A binder for this site on the RNA polymerase sigma factor SigV had to reconcile two kinds of chemistry. Small nonpolar side chains, alanines and a proline, lay among charged and amide groups on helices and loops, so covering the former risked stripping water from the latter without giving them new partners.

The target sequence: MKQDIYDLTVAYILENQEKCYRLAYSYVQDRDSALDVVQNSICQALEKCWGLRNPAAMKTWFYRIVVNEALQYLRKNKKEISTEPSEIREEPYQEYGFEKADMDSNEVYEEIQKLPEDMKTVIILRFYEELSLQEISEVTKTNLSTVKSRLYAALKKLQKGLEEINYEKA

The starting design, a 118-residue nanobody: EVQLVESGGGLVQPGGSLTLSCAASGSISNIYNMAWYRQAPGKKRELVAGISLGGVTYYADSVKGRFTISRDNAKNSVYLQMNSLRAEDTAVYYCAVETGYDDDDEHWGQGTLVTVSS

All structures and binding effects here were model predictions, and experiments might show something different. Each step mutated the parent, meaning the best design up to that point. Numbering is sequential along each chain, and residues belong to the nanobody unless marked as SigV's.

## Step 1: E98S+Y101P

Mutant E98S+Y101P showed enhanced predicted binding to SigV. In CDR3, Glu98 had only grazed SigV Arg53 and Asn54, and serine made no lasting contact, while Pro101 rested against SigV Lys141 as tyrosine had. The gains came nearby: Asp102 formed a salt bridge with SigV Arg64, and Asp103 packed against SigV Arg53 and hydrogen-bonded to its backbone. Both mutations were carried forward.

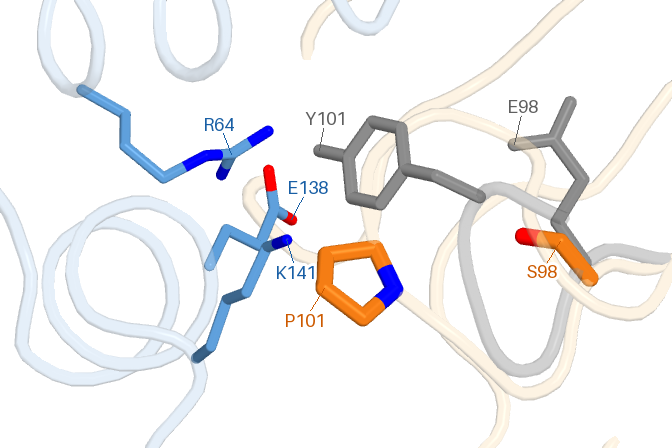
Y101P and E98S near SigV Arg64, Glu138 and Lys141, with the old binder laid onto the new pose, old side chains in gray, new ones in orange and target residues in blue. Throughout, dashed lines are the polar contacts of just the one model drawn; the text counts only contacts that most of the models share.

## Step 2: P101Y

After P101Y, the predicted affinity was lower. The restored tyrosine touched more than proline had, adding SigV Trp61, Arg64 and a hydrogen bond to the SigV Glu138 backbone. However, Asp102 lost its salt bridge and Asp103 its hydrogen bonds to the backbone of SigV Arg53 and Asn54. Proline, which was kept, probably helped by shaping the loop for these aspartates.

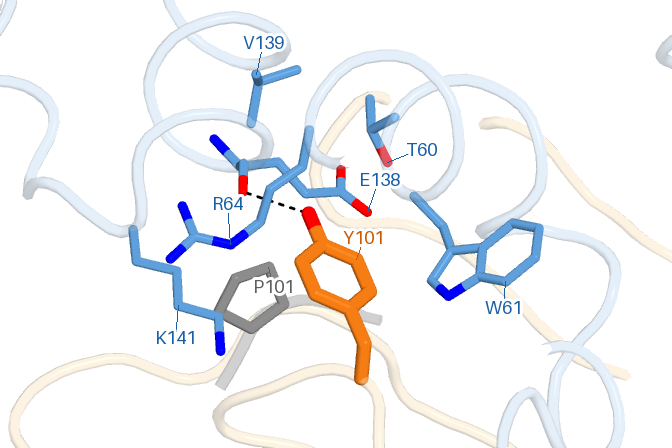
P101Y near SigV Trp61, Arg64, Glu138 and Lys141, with the old binder laid onto the new pose.

## Step 3: G54L

G54L, compared with the parent, was predicted to reduce affinity greatly. Gly54 in CDR2 had hydrogen-bonded through its backbone to SigV Glu138, and the mutant could not be placed reliably. That close approach may have required glycine's small size or backbone freedom. Glycine stayed.

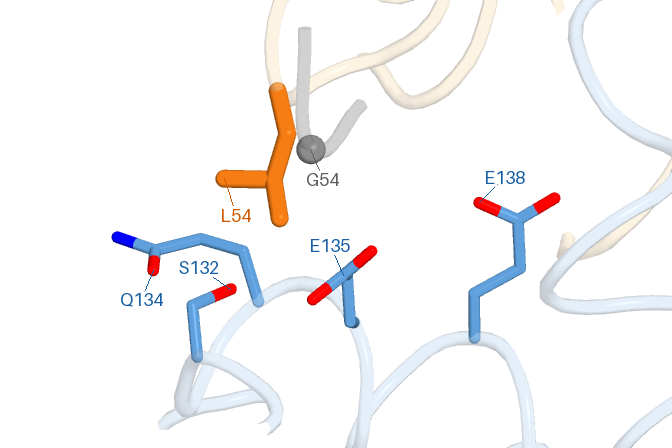
G54L near SigV Gln134, Glu135 and Glu138.

## Step 4: S52N

Mutant S52N showed sharply diminished predicted binding and was dropped. Ser52 in CDR2 had lightly touched SigV Ala56 and Glu138, whereas asparagine left no dependable model of the complex. The space between those residues may have been too tight for a larger side chain.

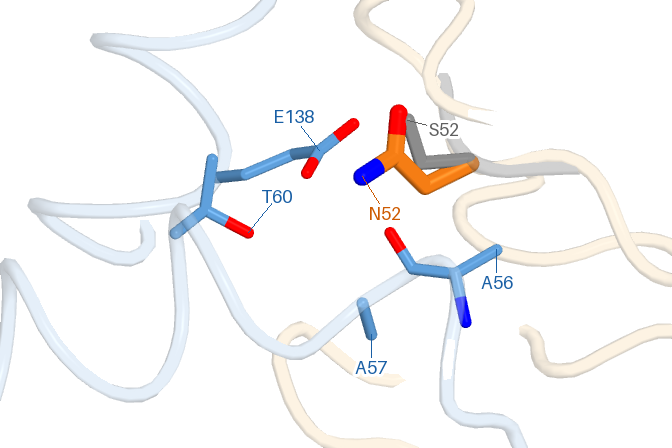
S52N near SigV Ala56, Ala57, Thr60 and Glu138, with the variant laid onto the parent's pose.

## Step 5: N33F+V56T

After N33F+V56T, the modelled affinity was higher. Asn33 in CDR1 had only brushed SigV Asn54 and Ala57, but phenylalanine packed against that alanine, whose methyl group suited a nonpolar ring. In CDR2, Thr56 had looser contact with SigV Ala56 than valine had, while in CDR3 the Pro101 backbone gained a hydrogen bond to SigV Arg64. The double mutant became the parent.

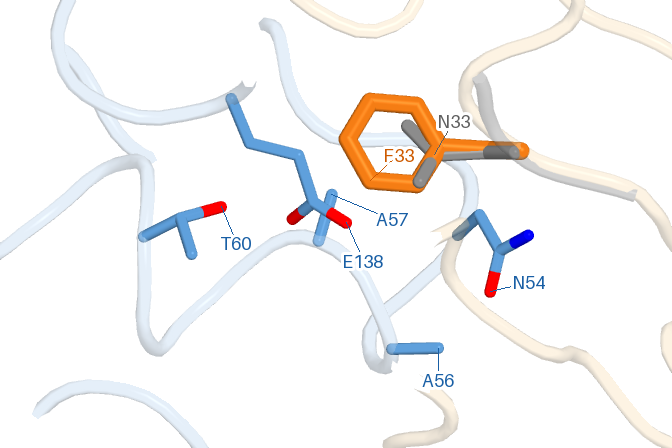
N33F near SigV Asn54, Ala57 and Glu138.

## Step 6: F33N

F33N, compared with the parent, was predicted to reduce affinity. Packing against SigV Ala57 faded, and the Pro101 hydrogen bond disappeared along with a salt bridge from Asp102 to SigV Lys141. Because Thr56 remained, this reversal showed that Phe33 contributed in its own right, and the ring was retained.

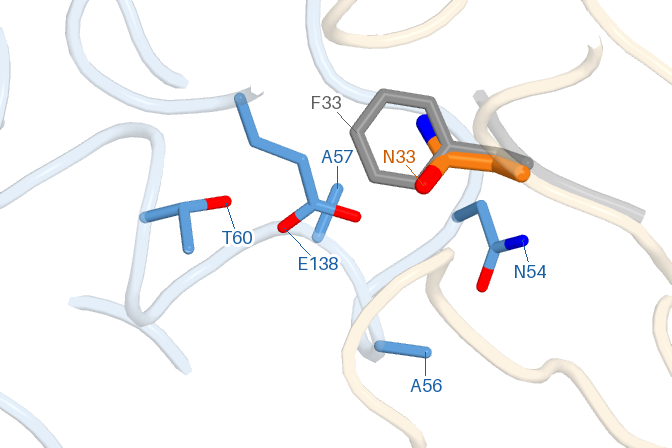
F33N near SigV Asn54, Ala57 and Glu138.

## Step 7: F33K+S52K

Mutant F33K+S52K showed greatly diminished predicted binding. Phe33 and Ser52 had lain against SigV Ala57 and Ala56, respectively, and no credible pose emerged with the lysines. Long, charged side chains probably suited this alanine patch poorly, although their separate effects were unknown. Neither was kept.

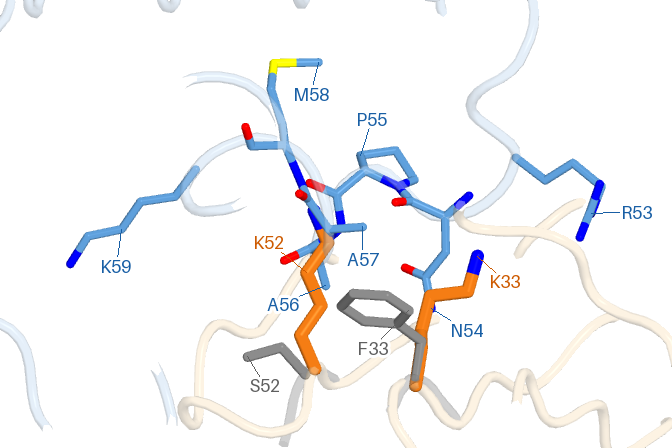
F33K+S52K near SigV Pro55, Ala56 and Ala57, with the variant laid onto the parent's pose.

## Step 8: E106D

After E106D, the computed affinity was higher. Glu106 in CDR3 had packed against SigV Arg53 and formed a salt bridge with it, yet the shorter aspartate made no stable contact. Tyr58 also lost contact with SigV Leu8, and Asp103 a backbone hydrogen bond to SigV Arg53. In exchange, Tyr32 gained packing with SigV Ser137 and a hydrogen bond to the SigV Thr142 backbone. Releasing one side of the interface may have let the other settle. Asp106 was carried forward.

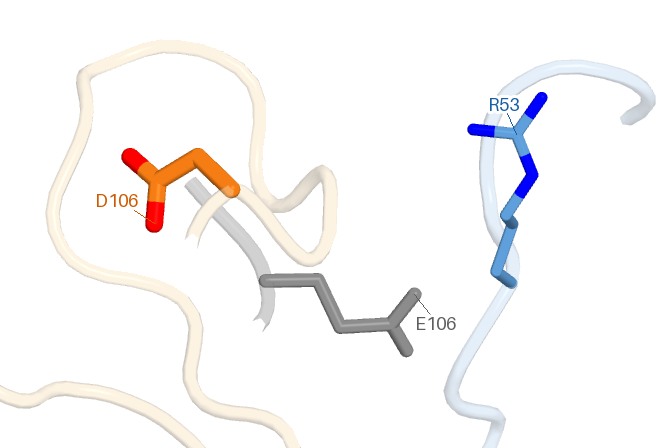
E106D beside SigV Arg53.

## Step 9: Y32W+D104S

Y32W+D104S, compared with the parent, was predicted to reduce affinity sharply. In CDR1, Trp32 still lay against SigV Glu138 and Lys141, but lacked tyrosine's contact with SigV Ser137 and its hydrogen bonds to the backbone of SigV Lys141 and Thr142. In CDR3, Ser104 lost only glancing contacts, and Asp106 gained a salt bridge with SigV Arg53. Losing the tyrosine hydroxyl was a plausible cause, though not an isolated one. The parent stood.

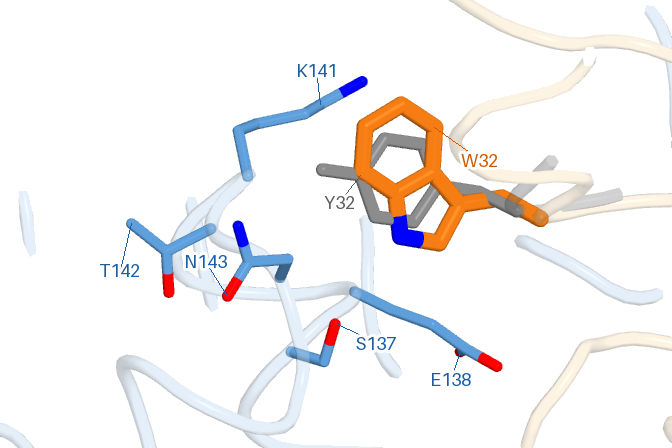
Y32W near SigV Ser137, Glu138, Lys141 and Thr142.

## Step 10: A35Y+Y59L

Mutant A35Y+Y59L showed much weaker predicted binding and was discarded. Ala35 in CDR1 had just reached SigV Asn54, Tyr59 in CDR2 had made no lasting contact, and the mutant had no reliable pose. The contacts did not explain so large a loss.

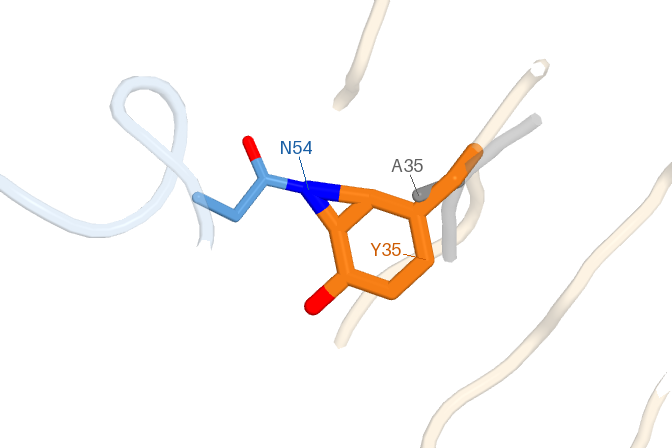
A35Y beside SigV Asn54.

## Step 11: Y32W+M34Q

After Y32W+M34Q, the expected affinity was far lower. The pair replaced the hydrogen-bonding Tyr32 and a CDR1 methionine that had skimmed SigV Asn54, leaving no trustworthy pose. Tryptophan at position 32 had now appeared in two large losses, though never alone. The parent was unchanged.

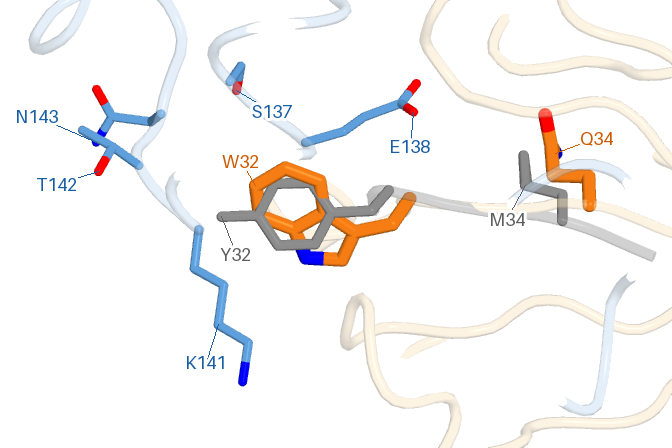
Y32W+M34Q with SigV Ser137, Glu138, Lys141 and Thr142.

## Step 12: F33L

F33L, compared with the parent, was predicted to reduce affinity greatly. Phe33 had spanned SigV Ala57 and Glu138, whereas leucine packed only against the alanine, and the pose shifted. Nonpolar character alone seemed insufficient, and the ring's reach and flat shape probably mattered. Phenylalanine stayed.

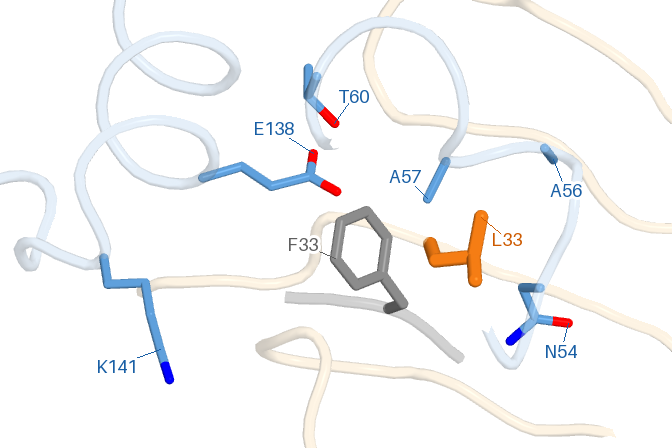
F33L near SigV Ala57, Thr60 and Glu138.

## Step 13: L53R+D104V

Mutant L53R+D104V showed strongly diminished predicted binding and was set aside. The new CDR2 arginine kept leucine's contacts with SigV Gln134 and Glu138 and added a hydrogen bond to that glutamine, while Val104 remained marginal. However, Tyr32 lost its hold on SigV Ser137 and Thr142, and Ser52 lost a hydrogen bond to SigV Glu138. These losses may have outweighed the new bond, whichever mutation caused them.

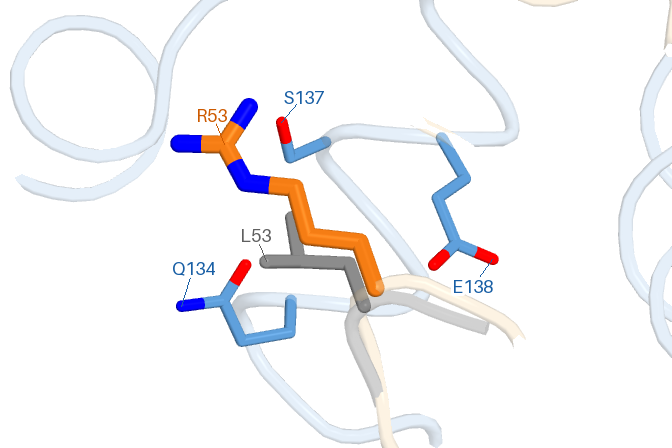
L53R near SigV Gln134, Ser137 and Glu138.

## Step 14: Y58S+G100Y

After Y58S+G100Y, the predicted affinity was much lower. Ser58 in CDR2 still met SigV Pro55 and Ala56, though it offered less surface than a ring. In CDR3, Tyr100 lost glycine's backbone hydrogen bond to SigV Lys141 and found no lasting replacement. Either change could have been responsible, and neither was kept.

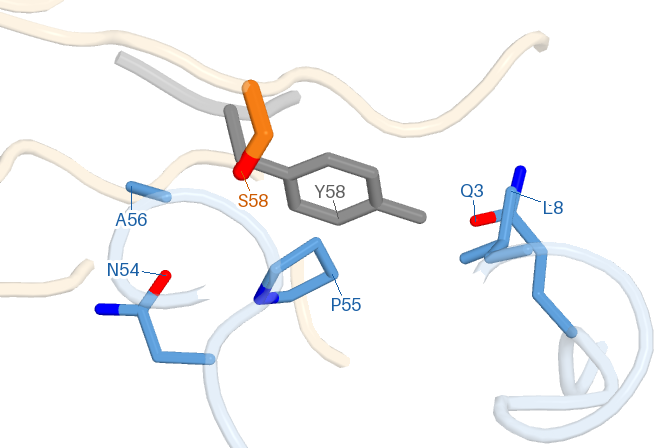
Y58S near SigV Leu8, Pro55 and Ala56.

## Step 15: F33N+D104P

F33N+D104P, compared with the parent, was predicted to reduce affinity. Pro104 packed against SigV Arg53, which aspartate had only grazed, and Tyr58, Pro101 and Asp102 also gained packing. Yet Asn33 gave up the ring's packing against SigV Ala57 and Glu138, and Tyr32 and Ser52 lost the same contacts as in step 13. The added packing apparently did not compensate, and the parent was retained.

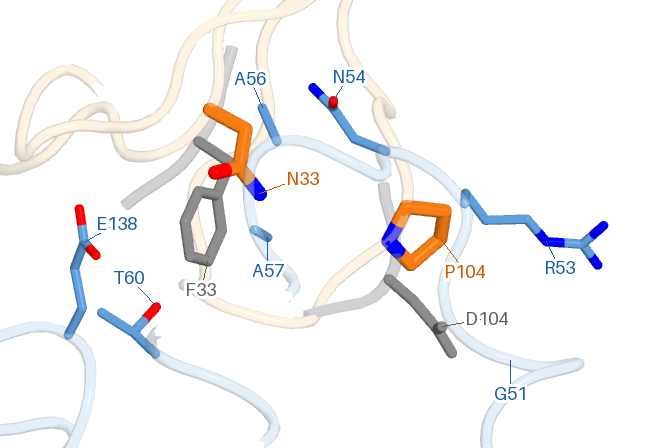
F33N+D104P near SigV Arg53, Asn54, Ala57 and Glu138.

## The best design and what the site favored

The best design came from step 8 and carried N33F+V56T+E98S+Y101P+E106D. It was predicted to bind far better than the start, with moderate confidence in the modelled interface.

Its sequence: EVQLVESGGGLVQPGGSLTLSCAASGSISNIYFMAWYRQAPGKKRELVAGISLGGTTYYADSVKGRFTISRDNAKNSVYLQMNSLRAEDTAVYYCAVSTGPDDDDDHWGQGTLVTVSS

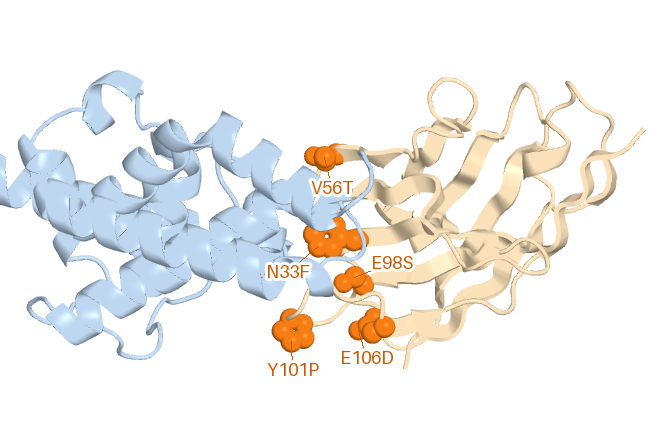
The final complex, with SigV in pale blue, the nanobody in pale orange and side chains that differ from the start as orange spheres.

The predictions favored nonpolar cover for SigV Pro55, Ala56 and Ala57, supplied by Phe33, Tyr58 and the framework's Leu47. Phenylalanine at position 33 had the clearest support, since it also reached SigV Glu138 and outperformed both asparagine and leucine.

On the polar side, they favored close hydrogen bonding. Ser52 and the backbones of Leu53 and Gly54 engaged SigV Glu138, Tyr32 bonded to the backbone of SigV Lys141 and Thr142, and Asn30 lay against SigV Asn143. In CDR3, the Gly100 backbone bonded to SigV Lys141, and Asp103 paired with SigV Arg64 and Lys141. Proline at 101 and aspartate at 106 were preferred despite making fewer direct contacts than the residues they replaced.

The predictions argued against larger side chains at 52 and 54 and against losing the ring at 33. Less certainly, because the evidence came from paired mutations, they also argued for leaving Tyr32, Ala35, Leu53, Tyr58 and Gly100 alone. Overall, they favored preserving the surrounding hydrogen bonds and salt bridges over adding contacts at the mutated position.